The surface this antibody covered on the C-terminal domain of SGF29, a subunit of the yeast SAGA complex, was mostly loops. Acidic side chains were scattered across them, and the neighbouring strands contributed several aromatic rings.

The target's sequence: PNAPILVGSEVAYKPRRGSADGEWIQCEVLKVVADGTRFEVRDPEPDELGNSGKVYKCNRKELLLIPPGFPTKNYPPGTKVLARYPETTTFYPAIVIGTKRDGTCRLRFDGEEEVDKETEVTRRLVLPSPTALAN

The starting antibody Fv: VH: EVQLVQSGAEVKKPGESLKISCKGSGYNFIVYWIGWVRQMPGKGLEWMGIISSFNSVTRYSPSFQGQVTISADKSITTAYLQWSSLKASDTAMYYCARVLSRSSSDGYSLWGQGTLVTVSS VL: DIVMTQTPLSSPVTLGQPASISCRSSQSLLDDQDDNFLSWLQQRPGQPPRLLIYEGSNRASGVPDRFSGSGAGTDFTLKISRVEAEDVGVYYCMQSFQDPPTFGGGTKVEIK

Predicted starting complex, target first:
């Protein structure tokens, strides 16, 4: 999250209202303005007619960079993270259960109905909890 | 094609249970919230509640809390609205709707065709 | 709950003439980023509602440009620049600023 956010960056965007359950939407940065303090990001999901997804105006605190490379540092078990659920473009809160040898994270997503379900997510798509970063 | 298809019309008696369905197709069902809206005959629209298709977290209008149950089964991309004991006053058209974006604060851009529920003795 | 008040209740219009529908909320729908959480829906006879305008002024995909939304805060207006036969129906405003979302009472547009 220390790298600059530039036009073309992939980010997780936090909607301001209506999704207070910790969901973040994967978006692409379209504009960086006000000397790097304000952004326009596009939801990759097209509308029901196949047109471009919604564009959000936001500030840096509402964004987490999705790193373009592959991070090498593993999360300890019990770490609170924000991870992209498989076959979606949405990040949800989760807890790290463990890490496989290839760096793949074994996670338990918050609110998962199936008891003890673990979901594997590639390390690149597992982001630090925003609360942990802010503190 | 992106659509919500609801189950067919129902004619019921007071006291009977009912579960109606709303199946999404043509889009990634689990990332969008689904809302339910009631329209009584000749009346306007009333928001009943909303559900996350991802984890089934629900929020209800205070007017409907305890009166209906909203649920979802993401494995078959379907949301449900159900009553344990219908009343004549439940006679109405019921719509499901998907939010415009993946935030419930945006309008509802995709609507099912509606399910007419008639409850009479 | 936020109360949404629509006027007029009925708007008979001559074909090809403009129509204007007002919606007033009991409190501001404007957030700290100047976004208005107000939508306009159209319900043609016998059909489900259809989204026309979101965030006060943004036209939803596939909606003709004769529909425009304006206003901010507590006062919003939907305009149809030239009413066509297919525009007959009931129009609702809806706030999504706070739960529960609430609708206006509707405005029936009809050809006189």
């Amino acid at each position: 999250p220390n790298a600059p956010i530039l036009v073309g960056s992939e980010v997780a965007y936090k909607p301001r209202r209506g999704s207070a359950d910790g969901e973040w939407i994967q978006c692409e940065v379209l504009k960086v303005v006000a000397d790097g303090t304000r952004f326009e990001v596009r939801d990759p999901e097209p509308d029901e007619l196949g047109n471009s997804g919604k564009v959000y105006k936001c500030n840096r605190k509402e964004l987490l960079l999705i790193p373009p490379g592959f991070p090498t540092k593993n999360y300890p078990p019990g770490t609170k993270v924000l991870a992209r659920y498989p076959e979606t473009t949405t990040f949800y809160p989760a807890i790290v259960i463990g890490t496989k040898r290839d760096g793949t994270c074994r996670l338990r997503f918050d609110g998962e109905e199936e008891v003890d379900k673990e979901t594997e997510v590639t390390r690149r798509l597992v982001l630090p909890s925003p609360t942990a970063l802010a503190n | 094609e992106v659509q919500l298809v609801q189950s067919g019309a129902e004619v019921k008696k007071p006291g009977e249970s009912l579960k109606i369905s709303c199946k999404g197709s043509g889009y990634n069902f689990i990332v969008y919230w689904i809302g339910w809206v009631r329209q009584m005959p000749g009346k306007g629209l009333e928001w009943m509640g909303i559900i996350s298709s991802f984890n089934s977290v629900t929020r209800y209008s205070p007017s409907f809390q305890g009166q209906v149950t909203i649920s979802a089964d993401k494995s078959i991309t379907t949301a449900y609205l159900q009553w344990s004991s219908l009343k004549a006053s439940d006679t109405a058209m019921y719509y499901c709707a998907r939010v415009l974006s993946r935030s419930s604060s945006d309008g509802y851009s995709l609507w099912g065709q509606g399910t007419l529920v008639t409850v009479s003795s | 709950d936020i109360v949404m008040t629509q006027t007029p209740l009925s708007s008979p219009v001559t074909l090809g003439q403009p129509a204007s529908i007002s919606c007033r909320s009991s409190q501001s729908l404007l957030d700290d980023q100047d976004d208005n959480f107000l939508s306009w829906l159209q319900q043609r006879p016998g059909q489900p509602p259809r989204l026309l305008i979101y965030e006060g002024s943004n036209r939803a995909s596939g909606v003709p440009d004769r529909f425009s939304g304006s206003g901010a805060g507590t006062d919003f207006t939907l305009k149809i620049s030239r009413v066509e036969a297919e525009d007959v129906g009931v129009y609702y405003c809806m706030q999504s600023f706070q739960d529960p979302p609430t609708f206006g009472g509707g405005t029936k547009v009809e050809i006189k």

All structures and outcomes here were computed, and none was checked by experiment. Numbering runs sequentially along each chain. Binder residues are labelled heavy or light, and unlabelled residues belong to the target.

With heavy N28T and R102T, predicted binding dropped far below that of the start. Heavy Arg102 had formed a salt bridge with Asp43, rested against Ile25 and hydrogen-bonded to Thr89 and Thr90, while heavy Asn28 had bonded to the Glu87 backbone. The edited antibody could not be placed reliably. Threonine lacks arginine's reach and charge, a likely cause, though either edit could have contributed.

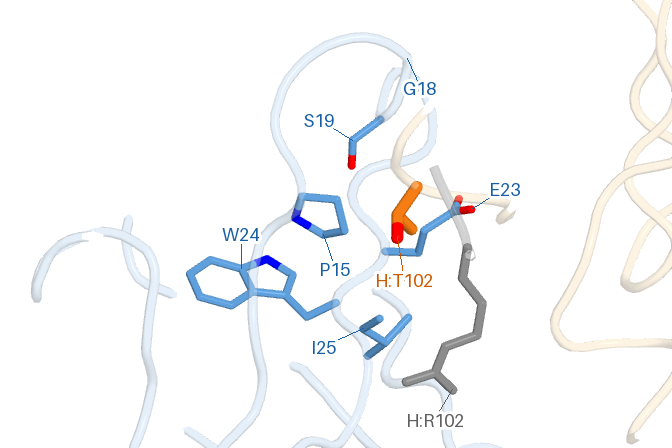
Heavy R102T near Glu23 and Ile25, with the old binder overlaid on the new pose, the old side chain gray, the new one orange and target residues blue. The close-ups each come from a single predicted structure, whose polar contacts are dashed; a bond that most other predictions lack is treated as absent in the text.

The design with heavy S105W and light E55W was predicted to bind on par with the running best, still the start. Heavy Trp105 kept a hydrogen bond to the Arg17 backbone and leaned on Gly18. Light Trp55 lay against Lys54 and Tyr56, but the salt bridges from light Glu55 and heavy Asp106 to Lys54 disappeared. Added packing may have offset the lost charge pairing.

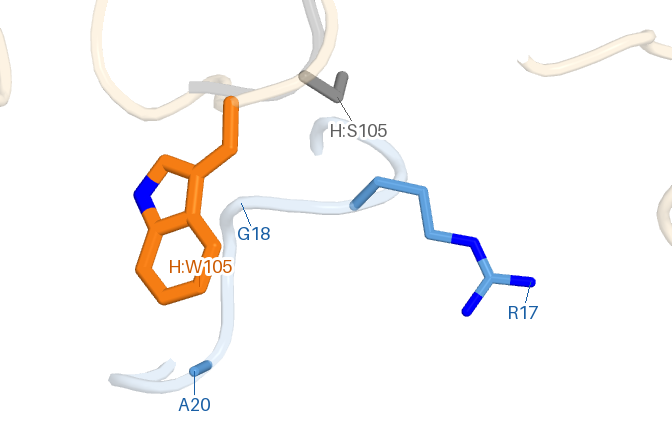
Heavy S105W beside Arg17, Gly18 and Ala20.

Heavy N55Y probably made the antibody a weaker binder in the model. The new ring kept the contact with Gly111 and reached Tyr92, but elsewhere heavy Ser103 and Ser105 lost their hydrogen bonds to the Arg17 backbone. The local gain may not have covered that cost.

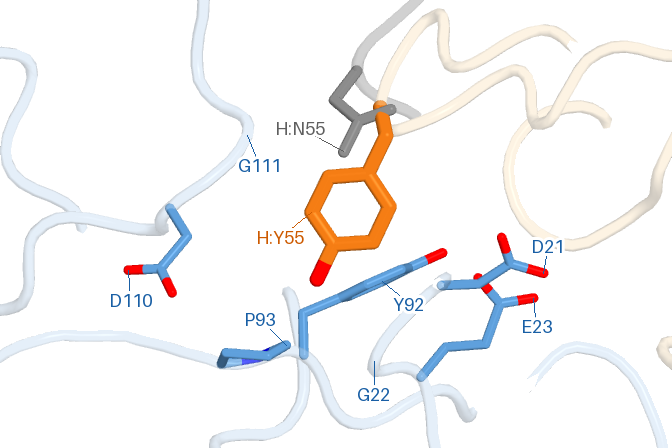
Heavy N55Y with Glu23, Tyr92 and Gly111.

For heavy L100S with light F37Y, predicted binding was higher, and this became the running best. Heavy position 100 had no stable target contact before or after, and light Tyr37 only grazed Arg17, where phenylalanine had packed. The antibody shifted, bringing heavy Ser109 against Glu48 and letting the heavy Arg102 backbone bond to Tyr56. The benefit may have come from that repositioning.

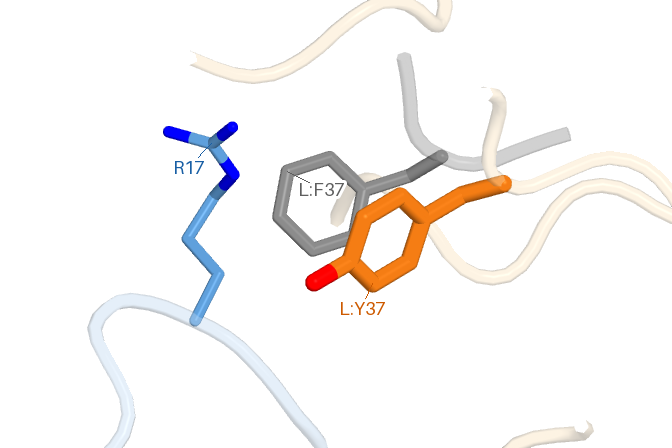
Light F37Y next to Arg17.

Next came heavy S52N with the reversal light Y37F; modelled binding rose slightly, and both were kept. Heavy Ser52 had only brushed Glu23, whereas the longer asparagine donated a hydrogen bond to it, although heavy Trp33 lost its own bond to that carboxylate. The restored light Phe37 made only glancing contact with Gly18.

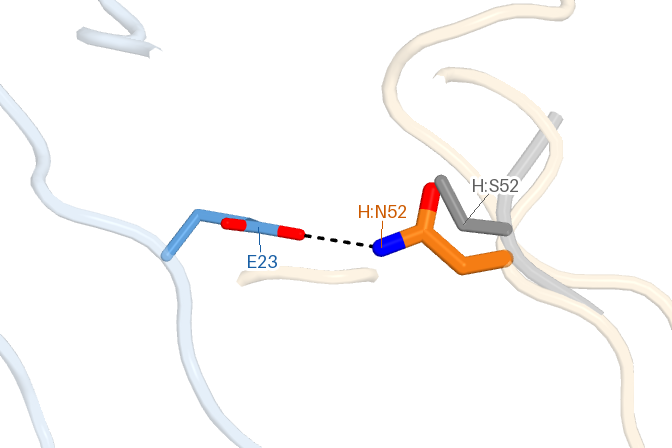
Heavy S52N next to Glu23.

Predicted binding stayed level with heavy D106S and G107P, so neither was kept. The serine removed a negative charge from beside Asp47 and hydrogen-bonded to Arg17, while the proline skimmed Leu49. Easing that repulsion looked helpful, but heavy Arg102 came away from Ile25, perhaps cancelling the benefit.

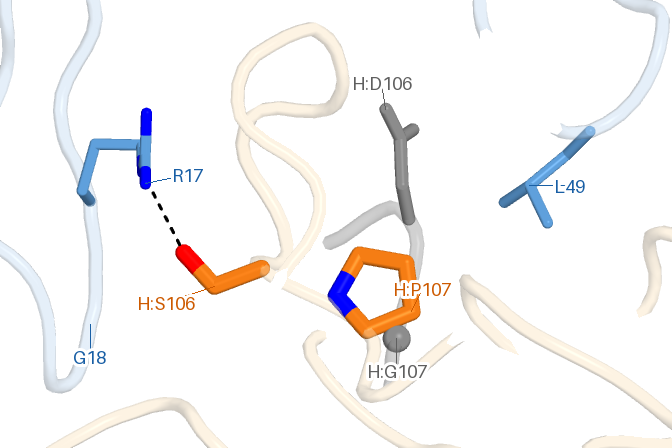
Heavy D106S and G107P near Arg17, Gly18 and Leu49, with the old binder overlaid on the new pose.

Light F37Y, now on its own, was expected to bind about as well as the running best, and phenylalanine stayed. The tyrosine settled against Arg17 instead of brushing Gly18, to no clear advantage. This hinted that heavy L100S and S52N had mattered more than their partner edits at this position.

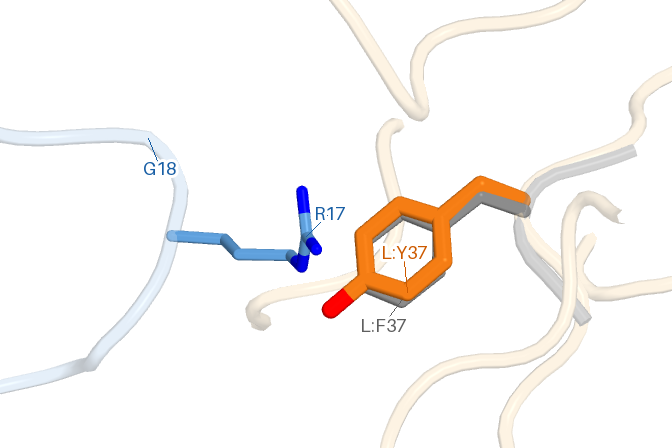
Light F37Y with Arg17 and Gly18.

Light D99S and P101Y together weakened predicted binding. Both original residues had rested on Ser19, and neither replacement held a lasting contact with the target. Losing that support for the Ser19 loop plausibly explained the decline.

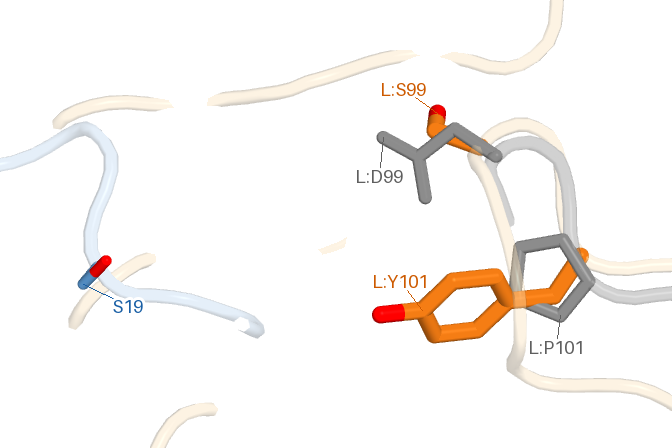
Light D99S and P101Y around Ser19.

For light Q33N, computed binding was steady, and the edit was dropped. The shorter amide still hydrogen-bonded to the Lys57 backbone but lay against Arg17 instead of Tyr56 and Lys57, apparently an even trade.

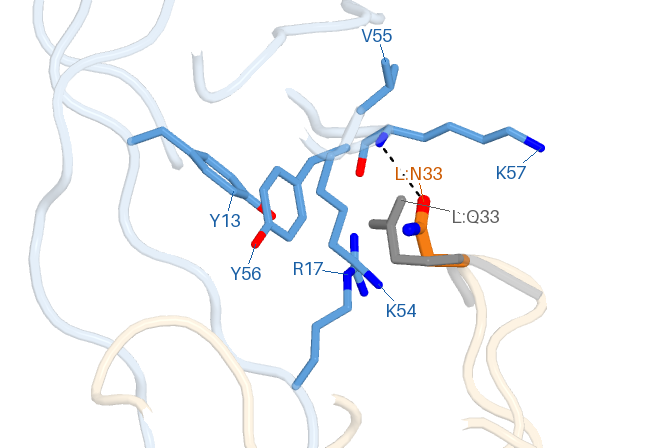
Light Q33N among Arg17, Tyr56 and Lys57.

Heavy V31G and F54M were tried together; binding rose slightly in the model, giving a new running best. Glycine gave up valine's contact with Thr88, while methionine occupied the same aromatic patch as phenylalanine, made of Tyr85, Tyr92 and Phe109. Heavy Trp33 and Ser101 gained hydrogen bonds to Glu23. A flexible side chain and less bulk nearby may have let the loops settle better.

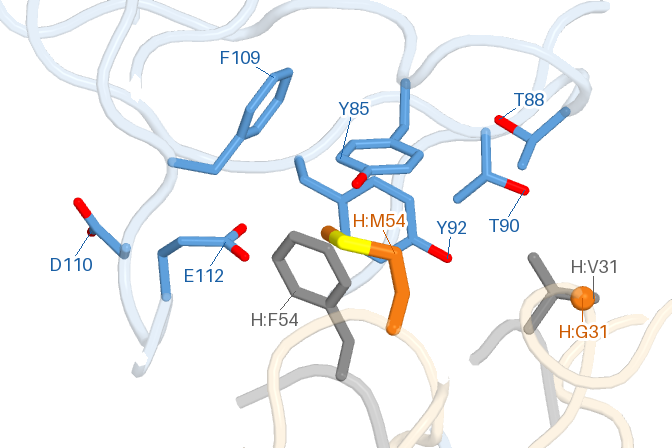
Heavy F54M and V31G with Tyr85, Thr88, Tyr92 and Phe109.

Given heavy S103Q and light S96Y, predicted binding hardly moved, and the running best stood. Heavy Gln103 exchanged serine's hydrogen bonds with Tyr56 for one to the Arg16 backbone and spread across Arg17, Lys54 and Tyr56. Light position 96 remained at the fringe of the interface. Heavy Arg98 lost its salt bridge with Glu48 and heavy Trp33 its bond to Glu23, possibly balancing the gains.

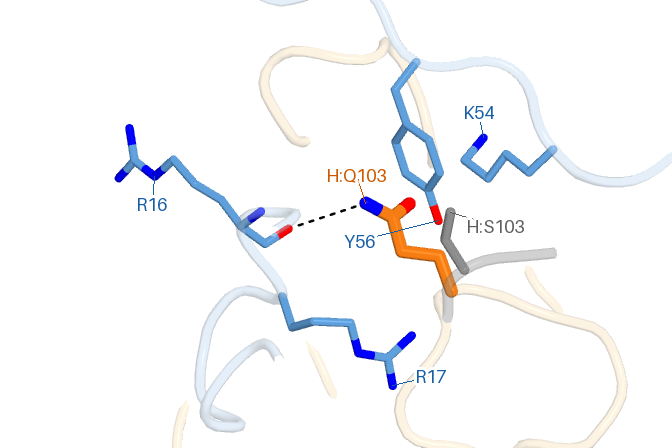
Heavy S103Q among Arg16, Arg17, Lys54 and Tyr56.

The heavy N55S design was predicted to bind more weakly than the running best. Asparagine had lightly touched Tyr92, Asp110 and Gly111, and serine just reached Gly111. The greater cost may have been indirect, since heavy Trp33 and Ser101 both let go of Glu23.

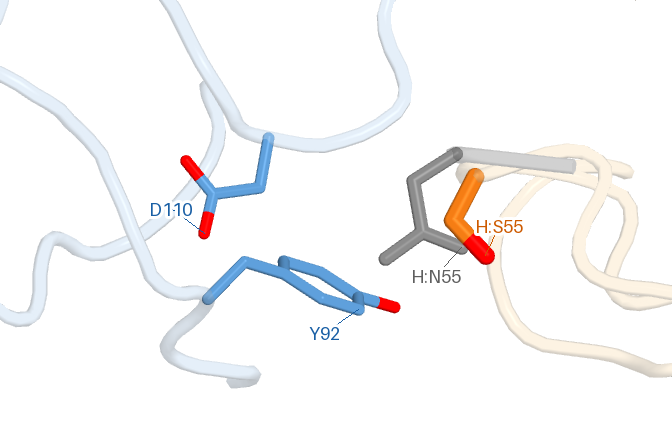
Heavy N55S near Tyr92 and Asp110.

Heavy W33E left the antibody a poorer binder by prediction. Tryptophan had covered Ala20 and Glu23 and donated a hydrogen bond to the latter, whereas glutamate scarcely reached Ser19. The pose moved, and the salt bridge from heavy Arg98 to Glu48 broke. A negative charge probably suited the neighbourhood of Asp21 and Glu23 badly, on top of the loss of the ring.

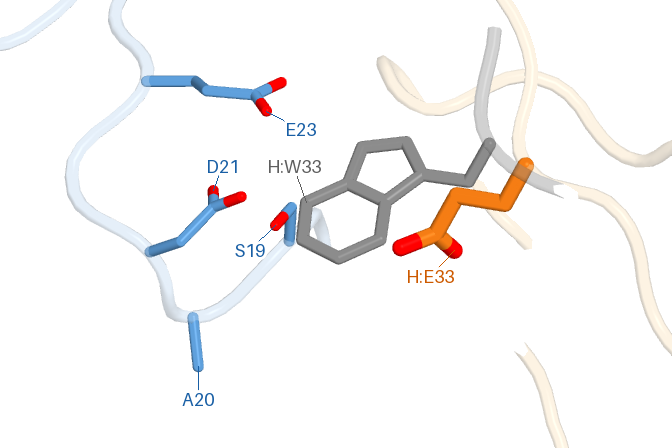
Heavy W33E with Ser19, Ala20, Asp21 and Glu23.

For light D99N, modelled binding was slightly higher, and the edit was carried forward. Both side chains sat loosely by Gly18 and Ser19, but asparagine also approached Asp21, and light Phe37 closed onto Gly18. Removing a negative charge near Asp21 while keeping the side chain's shape was a plausible reason.

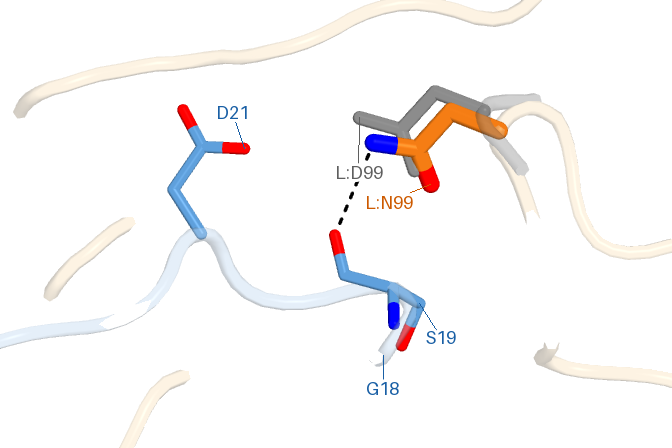
Light D99N beside Gly18, Ser19 and Asp21.

Heavy M54W came paired with light N99L; predicted binding fell sharply. No trustworthy bound structure emerged, so the new contacts were unknown. Tryptophan may have been too bulky for methionine's place among Tyr85, Tyr92 and Phe109, or leucine ill suited to the polar loop around Ser19.

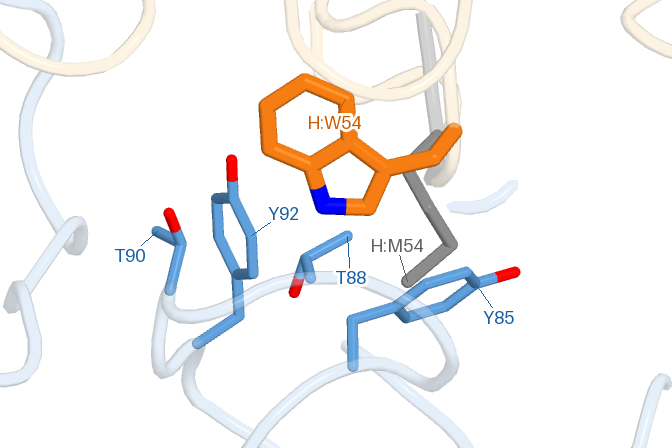
Heavy M54W near Tyr85, Thr88 and Tyr92, with the old binder overlaid on the new pose.

With the reversal heavy M54F alone, computed binding dropped steeply. Phenylalanine met the same aromatic residues as methionine, but heavy Asn28 lost its bond to Glu87, and heavy Ile30 lost its packing on Thr88 and its backbone bond to Tyr92. The rigid ring may have displaced that neighbouring binder loop. Phenylalanine had served well enough alongside heavy Val31, so its cost seemed to depend on the surrounding residues.

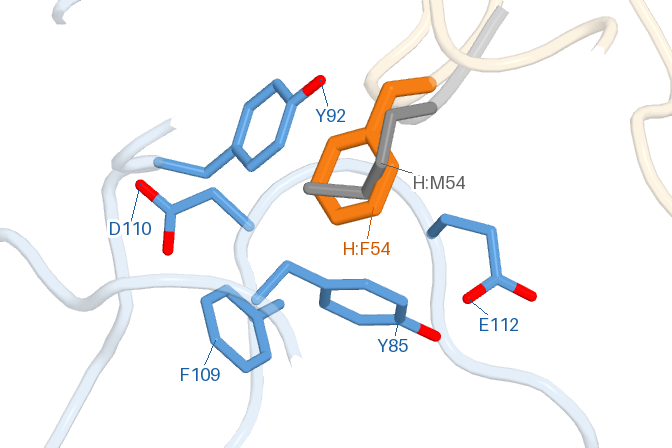
Heavy M54F with Tyr85, Tyr92 and Phe109.

The design with heavy G31V and S109T was expected to bind slightly more weakly than the running best. Valine regained Thr88, and threonine kept serine's hydrogen bond to Glu48 while adding contact with Leu49. Yet heavy Asn28 and Ile30 lost the same contacts as in the previous design, suggesting that the added packing came at their expense.

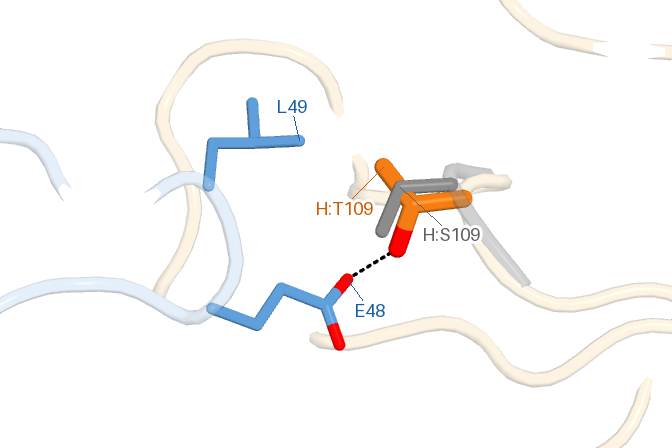
Heavy S109T beside Glu48 and Leu49.

The best design overall carried heavy V31G, S52N, F54M and L100S with light D99N, and it was predicted to bind far better than the start.

Its sequence: VH: EVQLVQSGAEVKKPGESLKISCKGSGYNFIGYWIGWVRQMPGKGLEWMGIINSMNSVTRYSPSFQGQVTISADKSITTAYLQWSSLKASDTAMYYCARVSSRSSSDGYSLWGQGTLVTVSS VL: DIVMTQTPLSSPVTLGQPASISCRSSQSLLDDQDDNFLSWLQQRPGQPPRLLIYEGSNRASGVPDRFSGSGAGTDFTLKISRVEAEDVGVYYCMQSFQNPPTFGGGTKVEIK

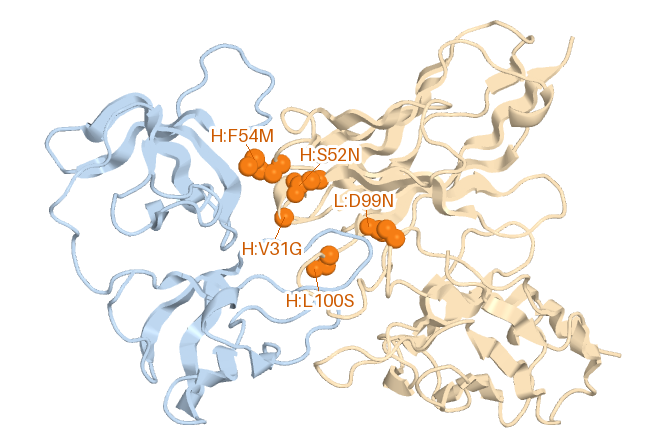
The whole final complex, with the target pale blue, the binder pale orange and side chains that differ from the start as orange spheres.

Taken together, the predictions favored a binder that met this target's acids with positive charges and hydrogen-bond donors. Heavy Arg102 paired with Asp43 and bonded to Thr89 and Thr90, while heavy Arg59, Lys74 and Arg98 paired with the target's Asp21, Glu112 and Glu48, respectively. Glu23 was best served by the ring of heavy Trp33 together with heavy Asn52 and Ser101. The aromatic patch preferred a flexible methionine at heavy 54, at least with glycine at heavy 31, leaving heavy Asn28 and Ile30 in contact nearby. Asparagine was the favored choice at heavy 55 and light 99, and light Pro101 supported the Ser19 loop.

The predictions argued against an acid at heavy 33, an aromatic ring at heavy 54 alongside heavy Gly31 and, less certainly, shortening heavy Arg102. Larger side chains around Arg17, Lys54 and Tyr56 brought no clear gain, and new contacts tended to help little when they displaced established ones.